Biochemist: The target is a catechol 2,3-dioxygenase-like lactoylglutathione lyase family enzyme from Actinomycetes: MQVTGITANLSVPDIGAARDFYVDYLGLSVEAFNMGWVARYQSPDGQAVVQLVTRDATAPQDSVISIHVGDDIDEAYEEAKKRGFEIVHPLTTEAWGLRRFFVRAPDGNLINVTSHKDA

The starting nanobody, numbered sequentially, is: EVQLQASGGGLVQAGGSLRLSCAASGRTDNLALIAWFRQAPGKEREFVTAIFWMSGSTSYTDSVKGRFTISRDNAKNTVYLEMNSLKPEDTAVYYCATYYLDWYLNFRNPKDYDYWGQGTQVTVSS

In silico complex, binder last:
Amino acid sequence: MQVTGITANLSVPDIGAARDFYVDYLGLSVEAFNMGWVARYQSPDGQAVVQLVTRDATAPQDSVISIHVGDDIDEAYEEAKKRGFEIVHPLTTEAWGLRRFFVRAPDGNLINVTSHKDA
Amino acid sequence: EVQLQASGGGLVQAGGSLRLSCAASGRTDNLALIAWFRQAPGKEREFVTAIFWMSGSTSYTDSVKGRFTISRDNAKNTVYLEMNSLKPEDTAVYYCATYYLDWYLNFRNPKDYDYWGQGTQVTVSS
């Protein structure tokens, strides 16, 4: 498995209320998307990214980070099962087209493992 | 899958204006954005501007700020690039590009884009 990207998922009670800090103060002014329960904010140069989450729409718990693994997500899923890691959200193609699963690290942190669309 | 068609290029004198169009067809409901890239002869493709599909947020490379404006006509699934105060250094083939919503991508990196329109030539004479 090669991790090609990591994005922080920041739990907030209300995305709209959080904009004063993340957009106005931190300057993460590019809203890439807002689905109501999750919104992605980026710096104007595209290099800094955070996601604000109120509650994950399909998974039973919120993850703390999203890991981008590209084409090897099936191998990552099978390896996680082989090693006996807790799978909190099974490998699923979500309605918005993303393939993902959630795995709990041994330290208790919940990790969203996602596949990258080919470029 | 989404298909993009760029148009509107041409020859214009310095200080002039052009409007480029990028029409999206096929599956358009989960696009992340539409971006414009340009490529001058012998150079790498470079980011010009983008408009995010859901939010309407925009980003511009520094050299075009204040001169170029990107916009979207929601009814037609078409993105426009209004180019004003054109300079000879704006001469390039302009491409529009997109990808579907994804968890982690650098929208300024052309390697992260899955779908590309054919280029349209913009030539600015001095």

Structural biologist: Every structure and outcome here is a computed prediction, not a laboratory measurement.

Biochemist: With S55T, is the binder predicted to hold the target more firmly?

Structural biologist: Yes, more firmly. In CDR2, Thr55 keeps serine's hydrogen bond to the backbone of target Glu31 and also touches target Phe33, probably through its extra methyl group. This becomes the running best.

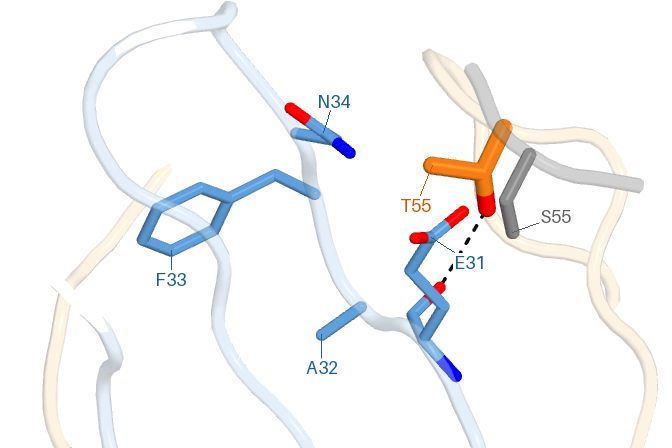
S55T beside target Glu31, Ala32, Phe33 and Asn34, with the old side chain gray, the new one orange and the target blue. Each close-up shows one of several predicted models, with close polar atoms joined by dashes; the description keeps to bonds found in a majority of the models.

Biochemist: D102N/Y104W/D114K: keep or toss?

Structural biologist: Keep; predicted binding improves greatly. In CDR3, Tyr104 lay against target Gly5 and His68; the broader Trp104 also covers target Ile6, Thr7, Ser66 and Ile67 and hydrogen-bonds to target Thr114. Asn102 settles against target His116, and Lys114 brushes target Asp118. Removing two negative charges may suit that acidic neighbor, but no replacement can take sole credit.

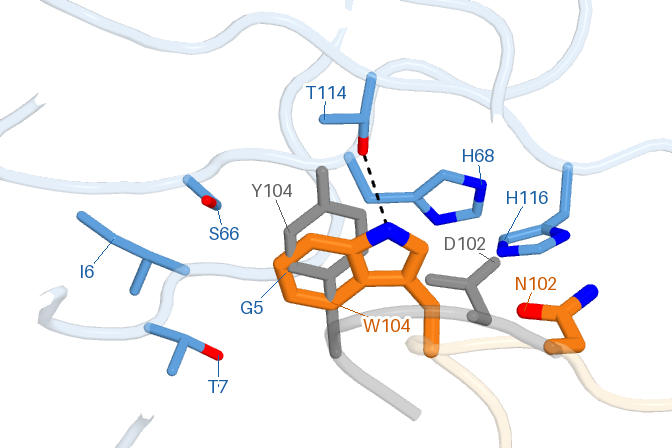
Y104W and D102N with target Gly5, Ile6, Thr7, Ser66, His68, Thr114 and His116.

Biochemist: Should R108S/Y115S count as a gain-of-binding mutant?

Structural biologist: No, it loses much of its predicted binding. Binder Arg108 bonded to the backbone of target Pro44 and rested on Asp45; serine bonds only to the Asp45 backbone. Binder Tyr115 had little contact to lose, but binder Trp103 and Trp104 each drop a hydrogen bond.

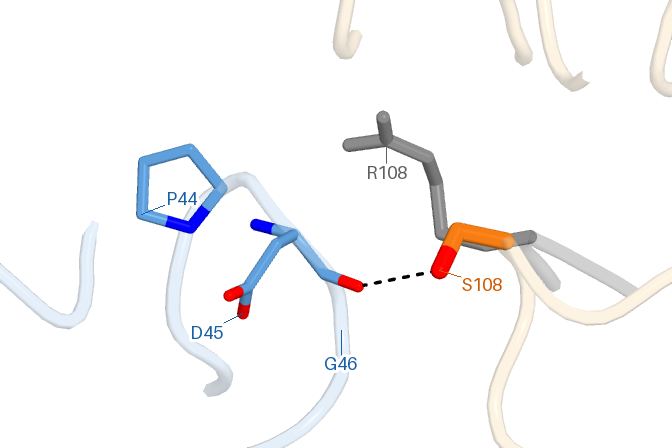
R108S beside target Pro44, Asp45 and Gly46.

Biochemist: Would Y99R/L101F tighten the modelled grip?

Structural biologist: Yes, it tightens. Binder Tyr99 made no lasting contact, whereas Arg99 forms a salt bridge with target Asp118. Phe101 sits against target Phe33, Met35 and His116, which leucine only grazed. Binder Asn102 also gains hydrogen bonds to target His116 and Asp118. Both replacements join the running best.

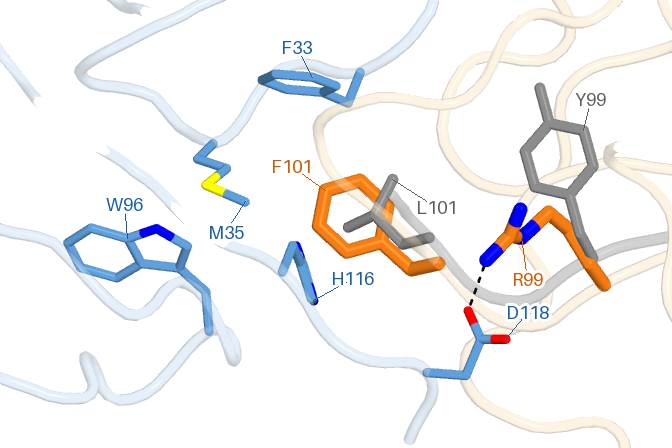
L101F and Y99R with target Phe33, Met35, Trp96, His116 and Asp118.

Biochemist: Does S57K/R99Y stay or go?

Structural biologist: It goes; predicted binding falls sharply. Binder Ser57 bonded to the backbone of target Ser29 and Glu31, while lysine hardly reaches Glu31 despite their opposite charges. Restoring Tyr99 also removes its position's salt bridge to target Asp118.

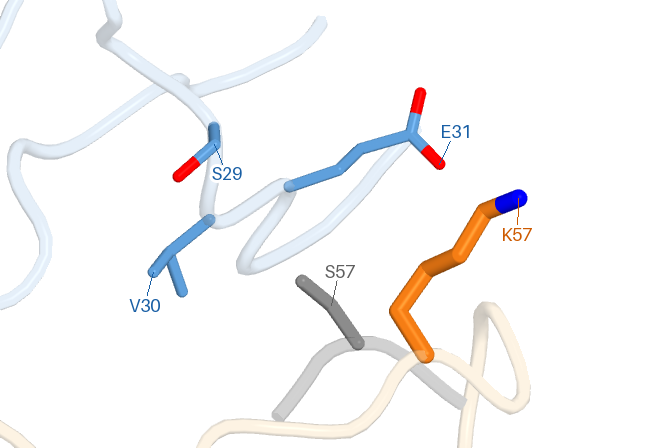
S57K beside target Ser29, Val30 and Glu31.

Biochemist: Is S57P a gain for binding?

Structural biologist: No, a large predicted loss. Proline has neither a hydroxyl nor a backbone NH to donate, which may explain why both of serine's bonds vanish. It touches target Met35 instead, and binder Met54 leaves target Phe33 and Asn34.

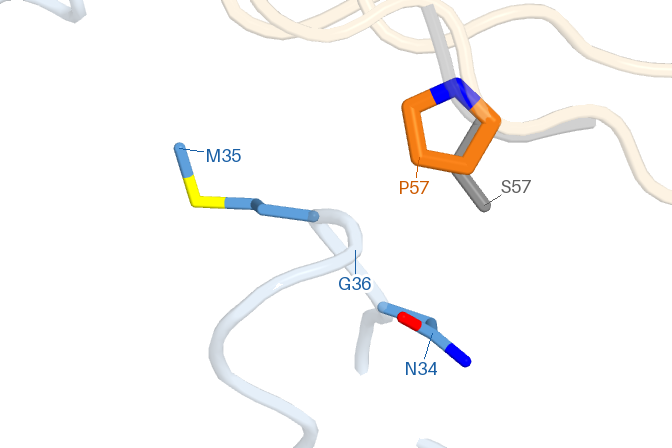
S57P with target Asn34, Met35 and Gly36, the old binder overlaid on the new pose.

Biochemist: Would S57N/W104N hold on more firmly?

Structural biologist: No, far less firmly in the prediction. Asn57 keeps the bond to target Glu31 but misses Ser29. Asn104 merely skims the strands that tryptophan covered, presumably being too small to span them.

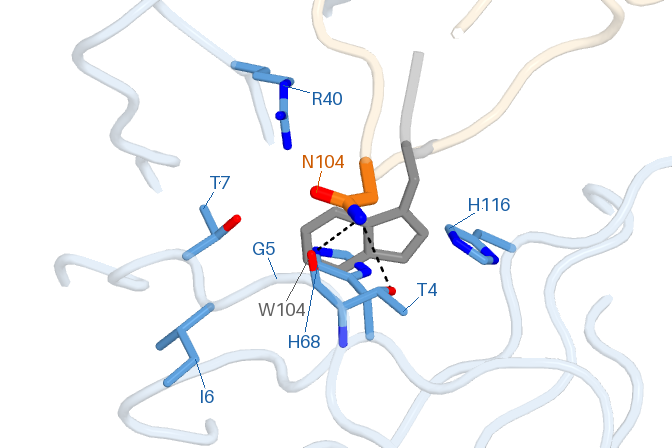
W104N with target Gly5, Ile6, Thr7, Arg40 and His68.

Biochemist: F52E/F101R: keep or toss?

Structural biologist: Toss; predicted binding is far worse, and the binder cannot be placed reliably. Binder Phe52 covered target Val30 and Ala32, and binder Phe101 met target Phe33 and Met35. Charges probably suit these greasy patches poorly, though there are no trustworthy new contacts to inspect.

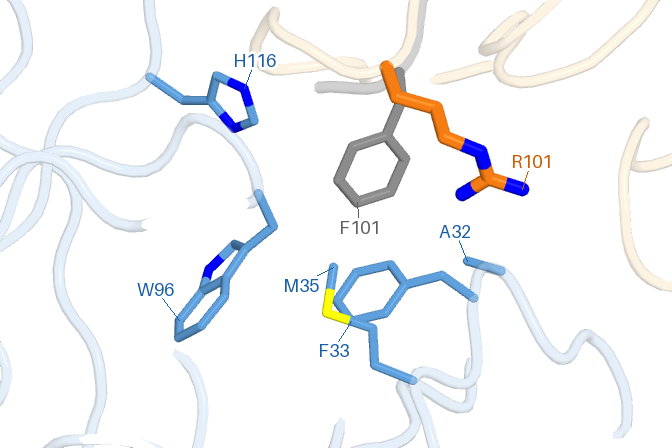
F101R overlaid on the earlier pose, with target Ala32, Phe33, Met35, Trp96 and His116.

Biochemist: Does R99K/F101H gain binding?

Structural biologist: No, it is predicted to lose a great deal. Lys99 keeps the charge but not the salt bridge to target Asp118, perhaps lacking arginine's reach. The smaller, more polar His101 retains target Phe33 but loses Met35 and His116.

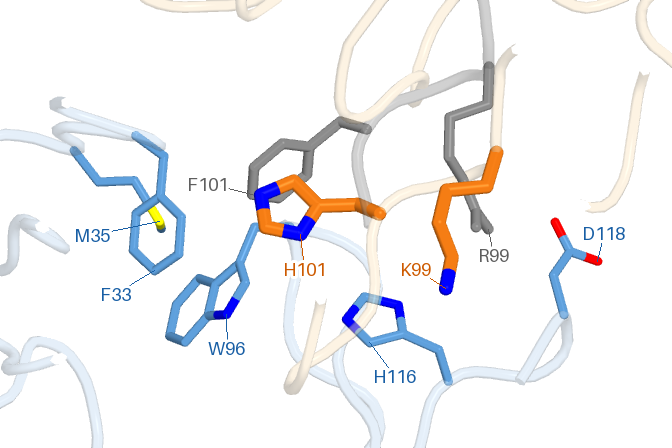
F101H and R99K with target Phe33, Met35, Trp96, His116 and Asp118.

Biochemist: Would F52L/T55V/R108Q grip more tightly?

Structural biologist: No, the predicted grip is much weaker, with no dependable pose. The binder gives up the ring on target Val30 and Ala32, the hydroxyl beside target Glu31 and the positive charge near target Asp45. Which matters most is unresolved.

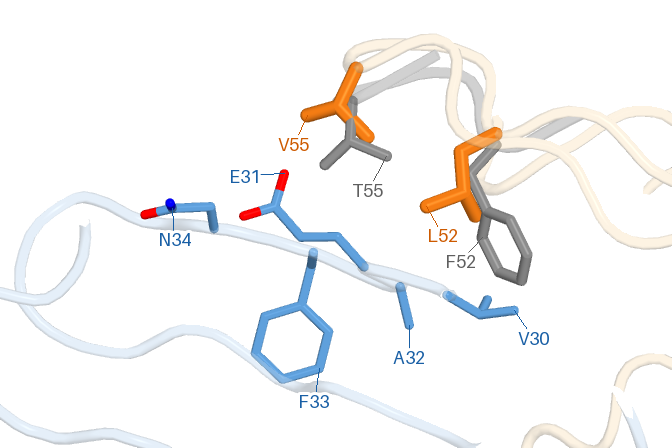
T55V and F52L overlaid on the earlier pose, with target Val30, Glu31, Ala32, Phe33 and Asn34.

Biochemist: Is M54W one to keep or discard?

Structural biologist: Discard; predicted binding drops steeply. Binder Met54 lay on target Phe33 and Asn34, but tryptophan meets target Ala95 and Trp96 in a different pose. The rigid double ring may not fit where flexible methionine did.

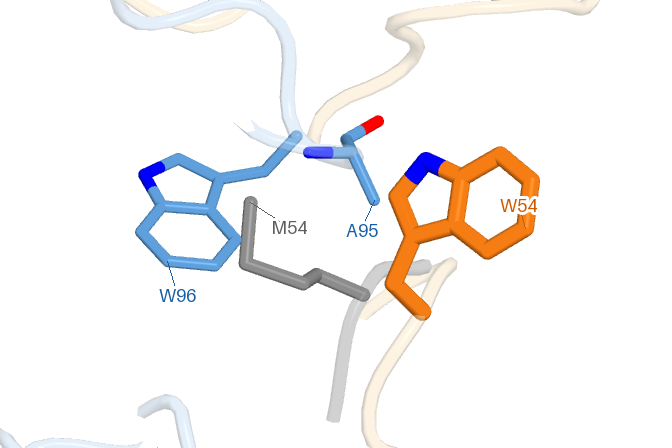
M54W with target Ala95 and Trp96, the old binder overlaid on the new pose.

Biochemist: Should T55L/Y100T count as a gain?

Structural biologist: No, predicted binding suffers badly. Leu55 adds contact with target Asn34 but loses the bond to the Glu31 backbone, and binder Met54 comes off target Phe33 and Asn34. Leucine may crowd its neighbor. Binder position 100 makes only glancing contact either way.

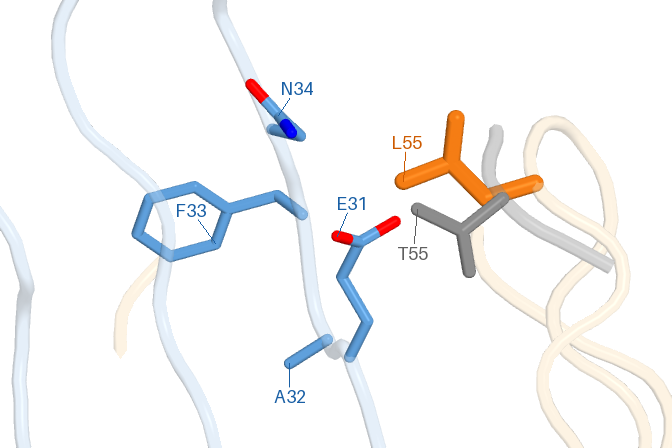
T55L beside target Glu31, Ala32, Phe33 and Asn34.

Biochemist: Would S57D/Y100H/F107Y hold the target more firmly?

Structural biologist: No, less firmly, as modelled. Asp57 loses the bond to target Ser29 and puts a negative charge beside target Glu31. Tyr107 gains a bond to the backbone of target Pro44 but gives up phenylalanine's contact with Val30. His100 makes no lasting contact.

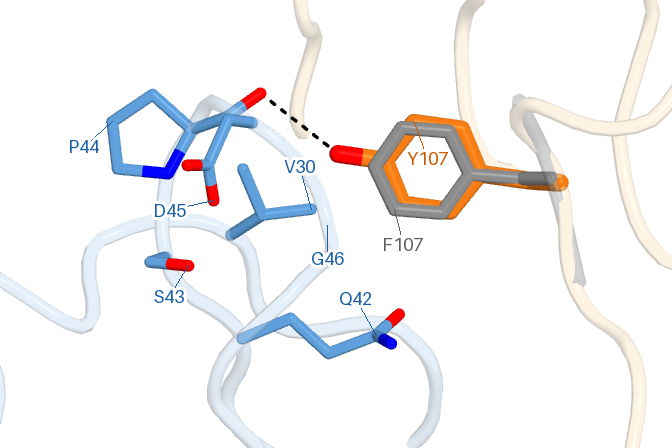
F107Y with target Val30, Gln42, Pro44, Asp45 and Gly46.

Biochemist: S57D/S59T/F101Y: keep or toss?

Structural biologist: Toss; predicted binding is much worse. Asp57 again faces like-charged target Glu31. Thr59 keeps serine's bond to target Pro44 and adds contact with Val30, but binder Phe107 loses that same valine. Tyr101 no longer meets target Met35.

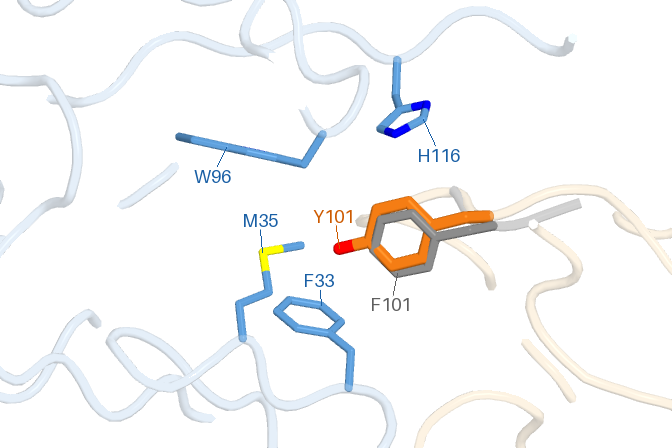
F101Y with target Phe33, Met35, Trp96 and His116.

Biochemist: Is N102D/W103F a gain-of-binding mutant?

Structural biologist: No, the predicted loss is large. Asp102 bonds to the backbone of target Lys117 instead of to His116 and Asp118, whose charge may repel it. Phe103 lacks tryptophan's ring NH and loses the bond to target Gln51, along with contacts to Val38 and His116.

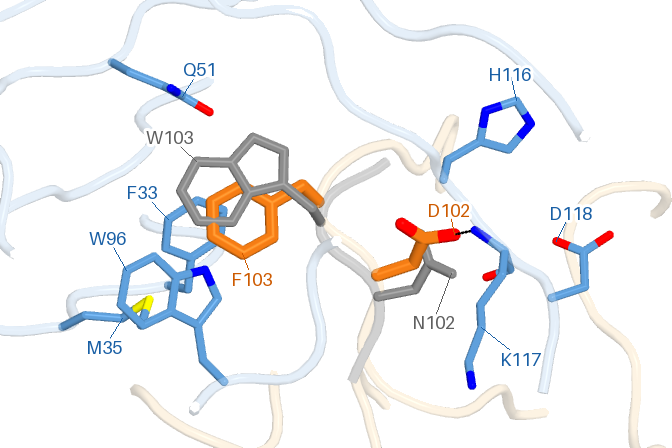
W103F and N102D with target Phe33, Met35, Gln51, Trp96, His116, Lys117 and Asp118.

Biochemist: With S57H, is the hold any firmer?

Structural biologist: No, it is predicted to be far weaker. The pose changes, taking His57 from target Ser29 and Glu31 over to Asn34, Met35 and Gly36. I infer that the original site favors serine's small size and hydroxyl together.

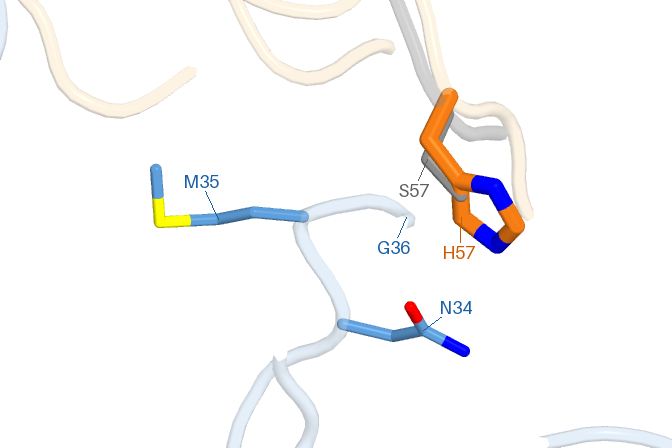
S57H with target Asn34, Met35 and Gly36, the old binder overlaid on the new pose.

Biochemist: Does T58Y/W103F stay or go?

Structural biologist: It goes; computed binding worsens greatly. Binder position 58 only grazes target Val30 either way. Phe103 keeps the backbone bond to target Arg40 and touches Thr114, but abandons the pocket tryptophan filled. That seems the likelier cause, although W103F never appears alone.

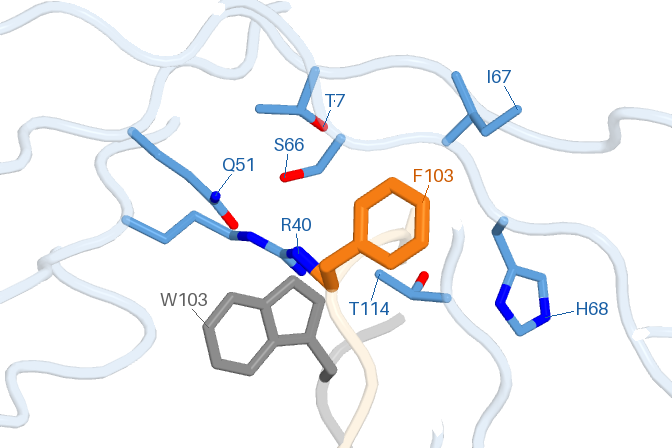
W103F with target Thr7, Arg40, Gln51, Ser66, Ile67, His68 and Thr114.

Biochemist: Should F52L/N102Y count as a gain?

Structural biologist: No, it loses predicted binding. The smaller Leu52 keeps target Ala32 but misses Val30. Tyr102 trades asparagine's bonds to target His116 and Asp118 for one to His68, and binder Trp103 loses its backbone bond to target Arg40.

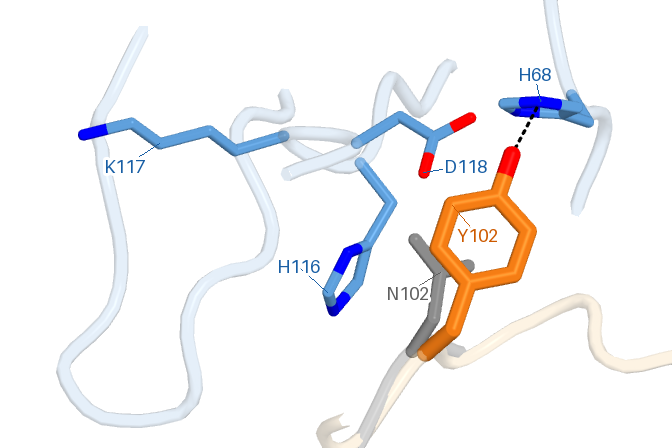
N102Y with target His68, His116, Lys117 and Asp118.

Biochemist: Which design comes out best overall?

Structural biologist: The one carrying S55T/Y99R/L101F/D102N/Y104W/D114K, with a confidently modelled interface and far better predicted binding than the start: EVQLQASGGGLVQAGGSLRLSCAASGRTDNLALIAWFRQAPGKEREFVTAIFWMTGSTSYTDSVKGRFTISRDNAKNTVYLEMNSLKPEDTAVYYCATRYFNWWLNFRNPKDYKYWGQGTQVTVSS

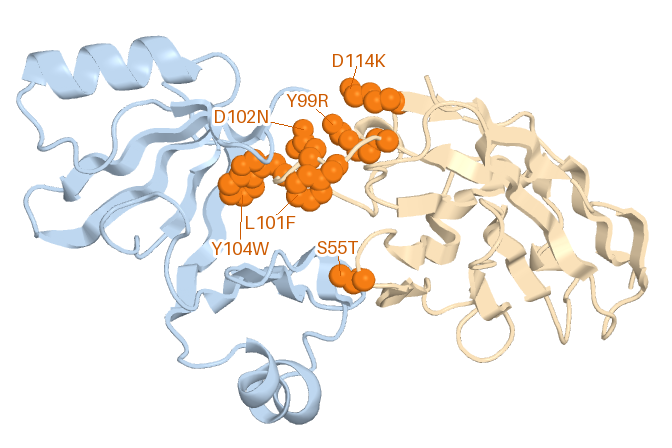
The final complex, with the target pale blue, the binder pale orange and the changed side chains as orange spheres.

Biochemist: So what does this target want from a binder?

Structural biologist: The predictions favor large aromatics in CDR3: Trp103 among target Phe33, Met35, Val38, Gln51, Trp96 and Leu98; Trp104 across the target strands bearing Gly5 and His68; Phe101 against target Phe33, Met35 and His116; and Phe107 against target Val30 and Gln42. Near target Asp118 they favor positive or neutral partners, with binder Arg99 and Lys114 forming salt bridges and Asn102 a hydrogen bond.

In CDR2, they favor small hydroxyl residues, Thr55 and Ser57, along the backbone around target Glu31, with nonpolar Phe52 and Met54 alongside. Binder Ser59 and Arg108 bond to the backbone of target Pro44.

They argue against extra bulk at binder positions 54 and 57, proline at 57, acids facing target Glu31 or Asp118, and shrinking or charging the aromatics. Many of these preferences rest on combined replacements, so the individual contributions remain inferences.